# Antibody Fv variants against prophage pi1 protein 38

The site on prophage pi1 protein 38 from Lactobacillaceae posed a problem of mixed chemistry. Nonpolar side chains on its helices lay among acidic and basic residues, a loop offered glutamine, methionine and lysine in a row, and the chain ended in an acidic tail. A binder had to cover the nonpolar surface while satisfying any polar groups that it took out of water.

Target sequence: MALITPQELRDELNIDDDNNELATLTSLISGATAMIKASIQMKITDDEILAVDAELYNRLIKTLATSMYYDRELSNGYSTGVRIMLTNLRSEIVGATDE

Starting Fv: VH: EVQLVESGGGLVQPGGSLRLSCAASGFTSKPNFMNWVRQAPGKGLEWVGQIRKIVDIVTTHYAESVKGRFTISRDDSKNSLYLQMNSLKTEDTAVYYCARNKAGEPGGFAYWGQGTTVTVSS VL: DIVMTQTPLSLSVTPGQPASISCKSSQSLVQFIGNNSLNWVLQKPGQSPQRLIYEASNRASGVPDRFSGSGSGTDFTLKISRVEAEDVGVYYCMQTPGDYTFGQGTKLEIK

The predicted pose of the binder on its target:
């Protein structure tokens, strides 16, 4: 599964087709991925995270980018769901379970 | 008994090459993160590099002091980690440790080997 | 580059007394979800390093509860509530958000 695109996010948010909106969504997706990667592991890549749990990664990116789209300053902070998803994703990547 | 055992250390002249091995035994899981850390005589610990395997994606990362000269590799069929050291300098003289992660704990420094000594001297 | 500074560099303690070691980072180690990416490692004389604390305050498996880690951001502390003879060695802090960087070490001795 590939990383969520600005077009996919635009369509899910029912946002009008506008070059400024796609540029905004591109920037927000980039910001969201940077925040997530900084929390997990030094120099981790999107491909490494996608290989572990692409559905969770894309859900987390979408949730963060949507929050920033409607509230650029995140005045209400991050949801409990965002914190749980990121904690779980990080745990899958850095804390492998013994077989 | 889980164990990490480094080998391959020795005396080498500046500009020379040496290959270190780290053999793992007794572990029930394969590591995602393996590190090399060194300690020069009378000095503190210095991280050298990491190899990680996340699913099927393998990446390596190096301290700036060794980048371009050292190469980390792994052979999961032999439960082994390797450090190829080229263009060695006297400041590479150290005891070299390998370290790996424990499942359920972050970091890649939960288990350490006994170390192998590298001396780079004219 | 994140610089890790430990104080003191040497510490001499009477058995049974507490000990405290400080580690300061040149940049905040707080990650996005609020955790701190700081580890404490002990190297006993003639032995390999062993991890004591991960993520600032979590004791590694097998580490006695007299060891505790605390702190956030740039200021971190390792405490030993009652020092024992087996606690002698060099204590290192280590950050993980960037390239892994160790402090210069704190040598603990029994008085």

All structures and binding outcomes described here were computed, and none was measured. Residues are numbered sequentially along each chain, without an antibody numbering scheme, and binder residues are marked VH or VL. Each trial was made on the current lead and compared with it, beginning with the starting Fv.

## VL CDR3 beside the target's Met42 loop

Trial 1, VL Gly98Val, left predicted binding about the same. The glycine only grazed target Met42, and valine did no more despite its branched, nonpolar side chain. A backbone hydrogen bond appeared between VL Ile33 and target Arg83, without evident benefit.

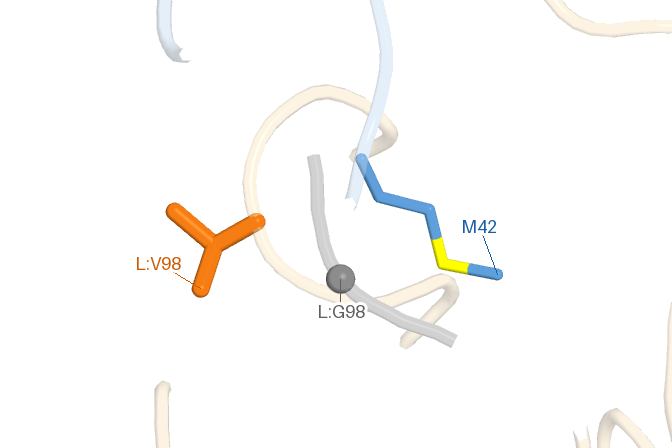
VL Gly98Val beside target Met42, with the old residue in gray, the new one in orange and the target in blue. The close-ups each come from a single predicted structure, whose polar contacts are dashed; the description keeps to bonds found in a majority of the models.

In trial 2, VL Gly98Leu gave a comparable predicted binder. The longer leucine also stayed at the fringe of target Met42, so extra hydrophobic bulk apparently found little to bury against. Neighboring VL Asp99 lost its salt bridge with target Lys43 at no clear overall cost.

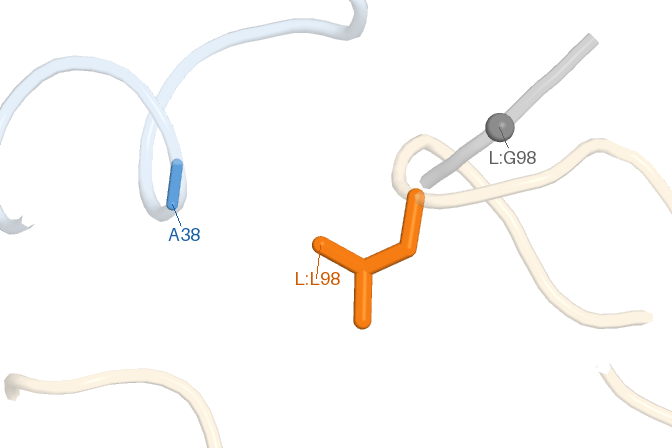
VL Gly98Leu, shown with target Ala38.

## The VH loops between target Gln41 and the tail

Trial 3 tested VH Phe33Tyr in CDR1, with little effect on predicted binding. Phenylalanine had rested against target Gln41, Ile93 and Val94. Tyrosine kept the packing on Gln41 and Val94 and met Ile93 through a hydrogen bond to its backbone, while VL Ile33 picked up target Thr87. A new hydrogen bond replaces bonds to water, which may explain the even exchange.

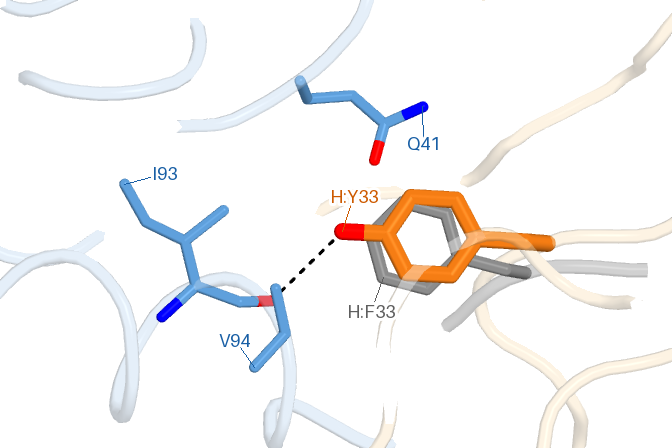
VH Phe33Tyr among target Gln41, Ile93 and Val94.

VH Ile54Arg, in trial 4, was predicted to impair binding severely. This CDR2 isoleucine had lain against target Glu48, so arginine might have seemed a natural salt-bridge partner. The variant could not be placed reliably on the target, however, leaving no contacts to explain the loss. Possibly the position needed compact packing against the glutamate's methylene groups, which a long, charged side chain did not supply.

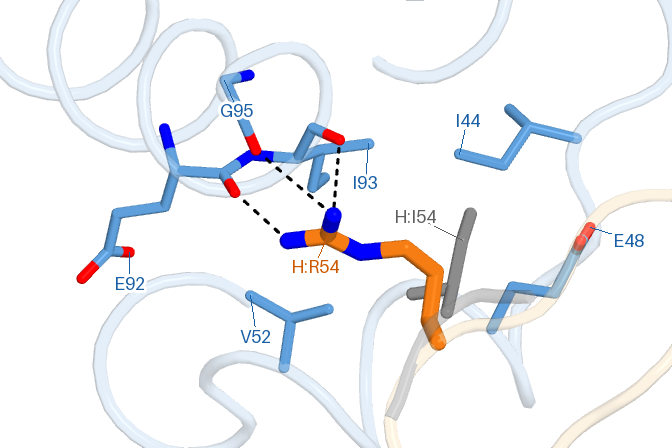
VH Ile54Arg with target Ile44, Glu48, Val52, Glu92, Ile93 and Gly95.

Trial 5, VH Phe33Trp, produced neither a better nor a poorer predicted binder. Tryptophan preserved the packing on target Gln41, Ile93 and Val94 and added a hydrogen bond to Gln41. VL Ile33 also gained a backbone hydrogen bond with target Arg83. Since phenylalanine, tyrosine and tryptophan fared alike, their shared aromatic surface probably mattered more than their polar groups.

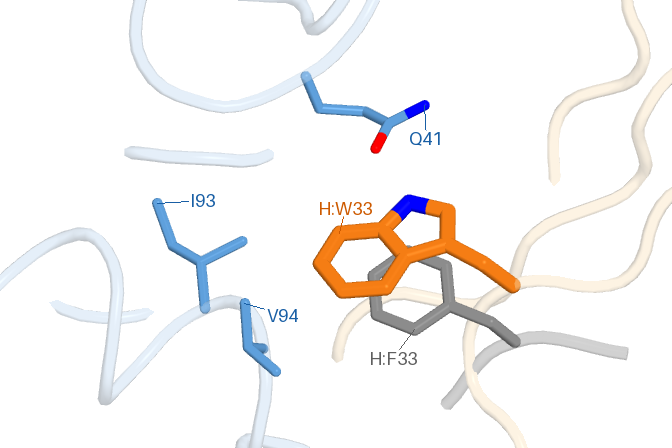
VH Phe33Trp next to target Gln41, Ile93 and Val94.

With VH Arg52Tyr, trial 6 gave a far poorer predicted binder. The CDR2 arginine had hydrogen-bonded to the backbone of target Met42 and Lys43 and formed a salt bridge with target Glu48. Tyrosine has neither the charge nor the spread of donors of a guanidinium group, so it probably could not hold that loop in the same way. The variant's modelled placement was too uncertain to confirm this.

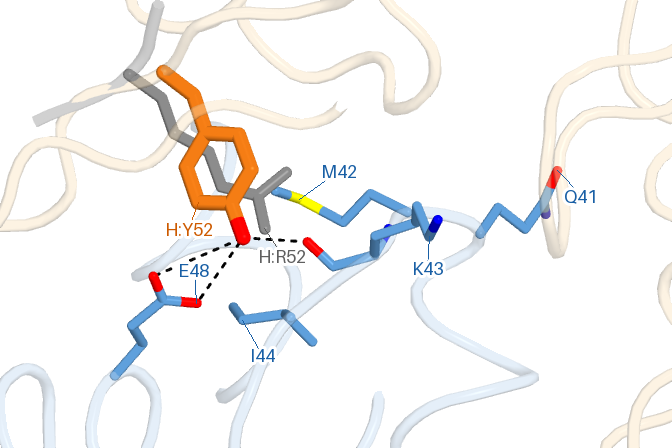
VH Arg52Tyr with target Gln41 through Ile44 and Glu48.

Trial 7 introduced VH Asn101Ser in CDR3, and predicted binding was essentially unchanged. Asparagine had brushed target Ala96, and serine made a similarly faint contact with target Val94. Target Lys43 lost its backbone hydrogen bond from VH Arg52 and its salt bridge with VL Asp99, suggesting that neither was decisive. The starting Fv remained the current lead.

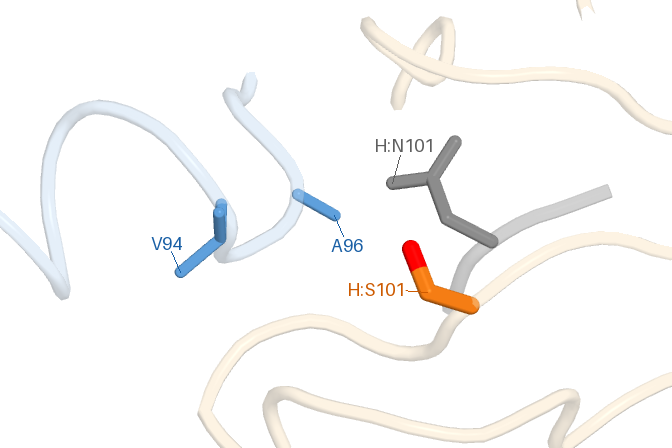
VH Asn101Ser near target Val94 and Ala96.

## The VL loops around target Ser39 and Met42

VL Ser37Phe, the CDR1 mutation of trial 8, was predicted to improve binding. Serine had made no consistent contact with the target, whereas phenylalanine reached target Ser39 and Ile40 at the end of a helix. The ring plausibly filled space that the small polar residue had left open and buried nonpolar surface in doing so. This variant became the current lead.

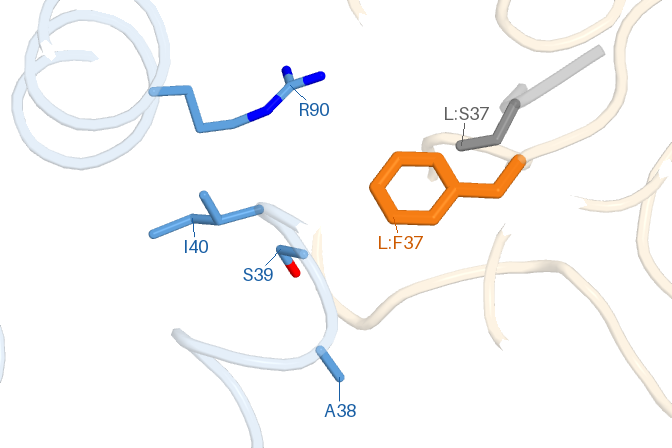
VL Ser37Phe with target Ala38, Ser39, Ile40 and Arg90.

In trial 9, VL Gly98Asp made no appreciable difference to predicted binding. Glycine's glancing contact with target Met42 disappeared, and aspartate found no lasting partner, although target Lys43 lay in the same loop. A hydrogen bond that VH Asn101 made to the backbone of target Val94 in the current lead was also lost. The mutation was not kept.

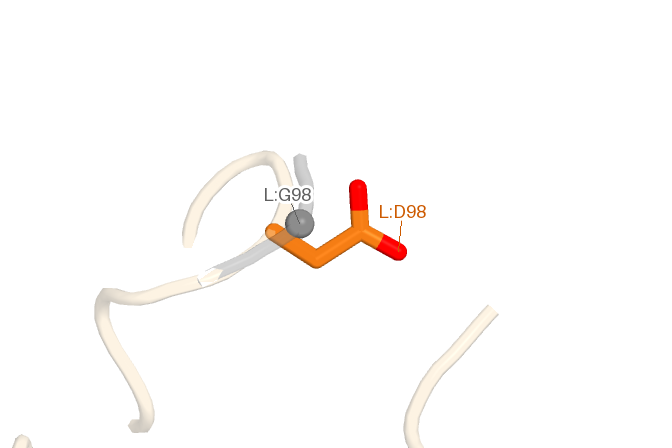
VL Gly98Asp, with no target residue near enough to be drawn.

## The VH loops at target Val52 and the acidic tail

Trial 10, VH Val55Leu in CDR2, yielded a poorer predicted binder. Valine had covered target Ala51 and Val52, but leucine held only Ala51, and the bond from VH Asn101 to the backbone of target Val94 was lost. That bond had also gone in trial 9 without penalty, so altered packing was the likelier cause. Valine branches closer to the backbone than leucine, and that shape apparently fitted this helix face better.

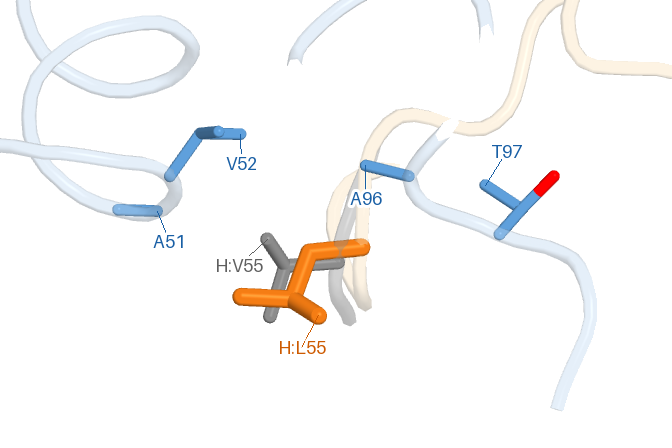
VH Val55Leu alongside target Ala51, Val52, Ala96 and Thr97.

VH Ser29His, in trial 11, was predicted to be neutral for binding. In the current lead, this CDR1 serine only skimmed target Ala96, Thr97 and Asp98. Histidine settled against Thr97, but a small contact with a probably mobile tail may have been worth little. Serine was retained.

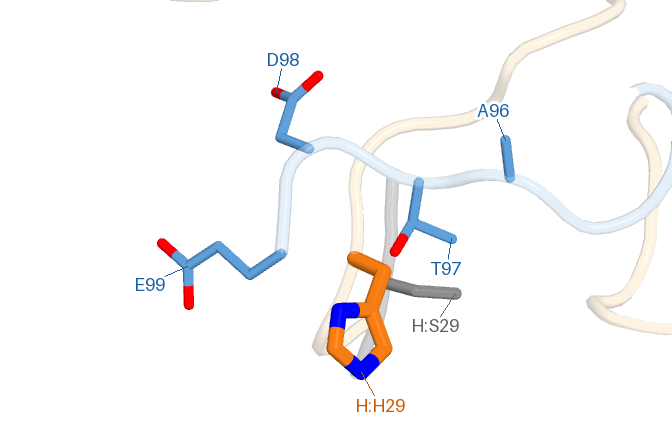
VH Ser29His beside target Ala96 through Glu99.

Trial 12 made VH Asn32Arg, also in CDR1, and gave a better predicted binder. Asparagine had hydrogen-bonded to the backbone of target Ile93 and leaned on target Val94. Arginine bonded to the backbone of target Glu92 and Ile93, lay along target Ala96 and Asp98, and formed a salt bridge with Asp98. Its length and charge seemed well suited to linking the exposed carbonyls of a helix end with an acidic tail.

The surrounding contacts shifted too. VH Lys30 and VH Gly104 made main-chain hydrogen bonds with the backbone of target Asp98 and Gly95, respectively, and VH Asn101 moved its bond from the backbone of target Val94 to that of Ala96. VH Arg52 gave up its bond to the target Lys43 backbone and its salt bridge with target Glu48, losses apparently outweighed by the gains along the tail. The variant became the current lead, carrying VL Phe37 and VH Arg32.

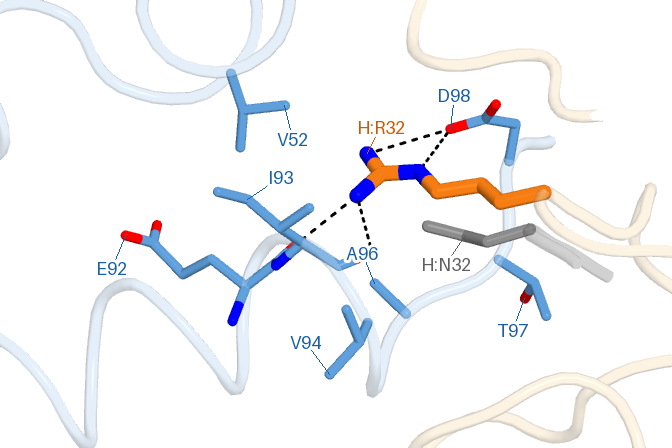
VH Asn32Arg with target Val52, Glu92, Ile93, Val94, Ala96, Thr97 and Asp98.

In trial 13, VH Asn101Gly was predicted to impair binding. Removing the side chain removed its hydrogen bond to the target Ala96 backbone, and glycine made no stable contact instead. VH Arg32 shifted its packing from target Ala96 and Asp98 to target Val52, which VH Val55 released. New packing of VH Ser29 on target Thr97 and a main-chain bond between VL Pro97 and target Met42 did not compensate. Serine had been tolerated here in trial 7, so the asparagine may have mattered only once it engaged the tail, or glycine may have loosened CDR3.

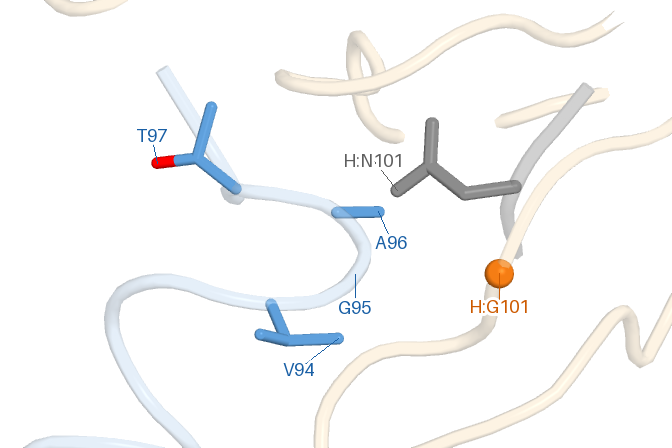
VH Asn101Gly near target Val94, Gly95, Ala96 and Thr97.

## VL CDR3 and VH CDR1, from the Met42 loop to the tail

Trial 14, VL Pro97Ala in CDR3, produced a better predicted binder. Proline and alanine each made only marginal contact with target Met42, so the local contacts did not explain the result. The gains lay in VL CDR1, where VL Gln31 packed against target Ala38, VL Phe32 against target Val82, and VL Asn35 against target Arg90. Removing proline's backbone constraint may have let the neighboring loop settle closer. The mutation was carried forward in the current lead.

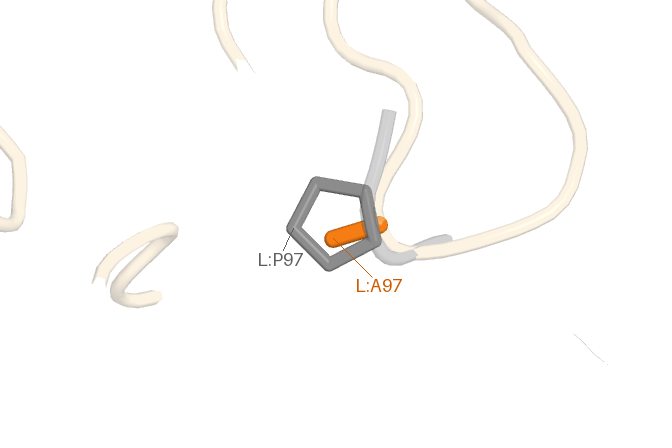
VL Pro97Ala, with no target residue within drawing range.

VH Arg32Phe followed in trial 15 and was predicted to impair binding. Phenylalanine rested on target Ile93 but could not reproduce arginine's backbone hydrogen bonds or its salt bridge with target Asp98, and the packing on target Ala96 went too. VH Ser29 and VH Lys30 also lost their hydrogen bonds to the tail. Elsewhere, VH Gln50 bonded to target Gln41, and VH Arg52 traded its packing on Gln41 for its earlier links to target Lys43 and Glu48. Those gains seemed unable to replace a polar hold on the tail, and arginine stayed.

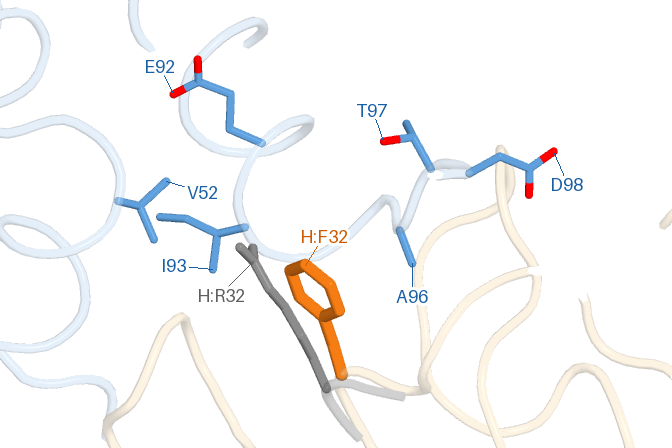
VH Arg32Phe among target Val52, Glu92, Ile93, Ala96, Thr97 and Asp98.

With VL Asp99Ile, trial 16 left predicted binding about level. Aspartate's salt bridge with target Lys43 gave way to packing on the same lysine, whose long hydrocarbon stem can accept a nonpolar neighbor. VH Arg52 regained its bond to that lysine's backbone, and the like charge of VH Lys67 no longer sat close by. These changes may have balanced out, and the current lead kept its aspartate.

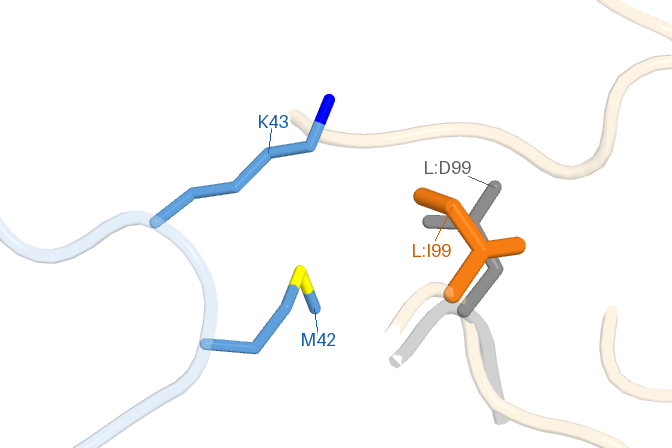
VL Asp99Ile beside target Met42 and Lys43.

Trial 17, VL Gly98Glu, gave a predicted binder on a par with the current lead and was not adopted. Glutamate, like glycine, scarcely reached target Met42. Together with valine, leucine and aspartate, it suggested that side chains here had little to engage.

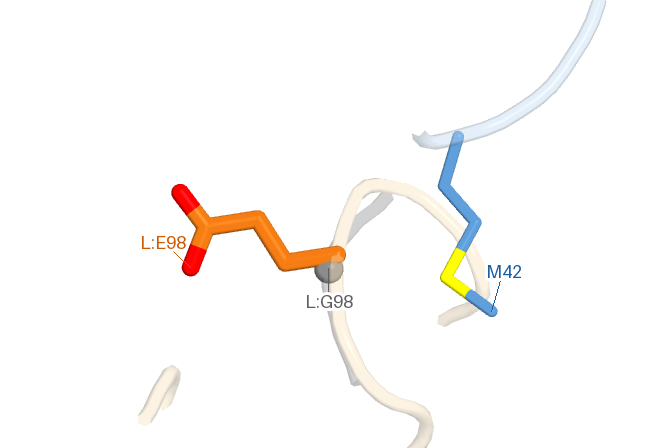
VL Gly98Glu next to target Met42.

## The whole interface

The best design was the variant from trial 14, combining VL Ser37Phe, VH Asn32Arg and VL Pro97Ala. It was a far better predicted binder than the starting Fv, and its interface was modelled with confidence.

Final Fv: VH: EVQLVESGGGLVQPGGSLRLSCAASGFTSKPRFMNWVRQAPGKGLEWVGQIRKIVDIVTTHYAESVKGRFTISRDDSKNSLYLQMNSLKTEDTAVYYCARNKAGEPGGFAYWGQGTTVTVSS VL: DIVMTQTPLSLSVTPGQPASISCKSSQSLVQFIGNNFLNWVLQKPGQSPQRLIYEASNRASGVPDRFSGSGSGTDFTLKISRVEAEDVGVYYCMQTAGDYTFGQGTKLEIK

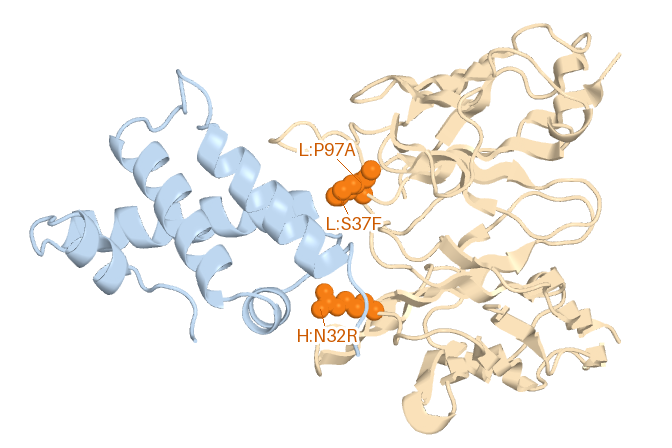
The whole final complex, with the target in pale blue, the binder in pale orange and the side chains that differ from the start as orange spheres.

Along the target's tail, the predictions favored side chains that could hydrogen-bond to backbone: arginine at VH 32, which also paired with target Asp98, and asparagine at VH 101. At the target's Met42 loop and the following helix, they favored arginine at VH 52, isoleucine at VH 54 and valine at VH 55, while any of the aromatics tried served at VH 33. In VL, they favored phenylalanine at 37, near target Ser39, and alanine over proline at 97. VL Phe32 and VL Ile33 covered the patch around target Tyr78 and Leu86, VH Trp47 and VL Tyr100 lay against target Met42, and VL Glu55 paired with target Arg90, though none of these was varied.

The predictions disfavored the aromatic replacements for arginine at VH 32 and VH 52, arginine at VH 54, leucine at VH 55 and glycine at VH 101. Added bulk or negative charge at VL 98 brought no predicted gain.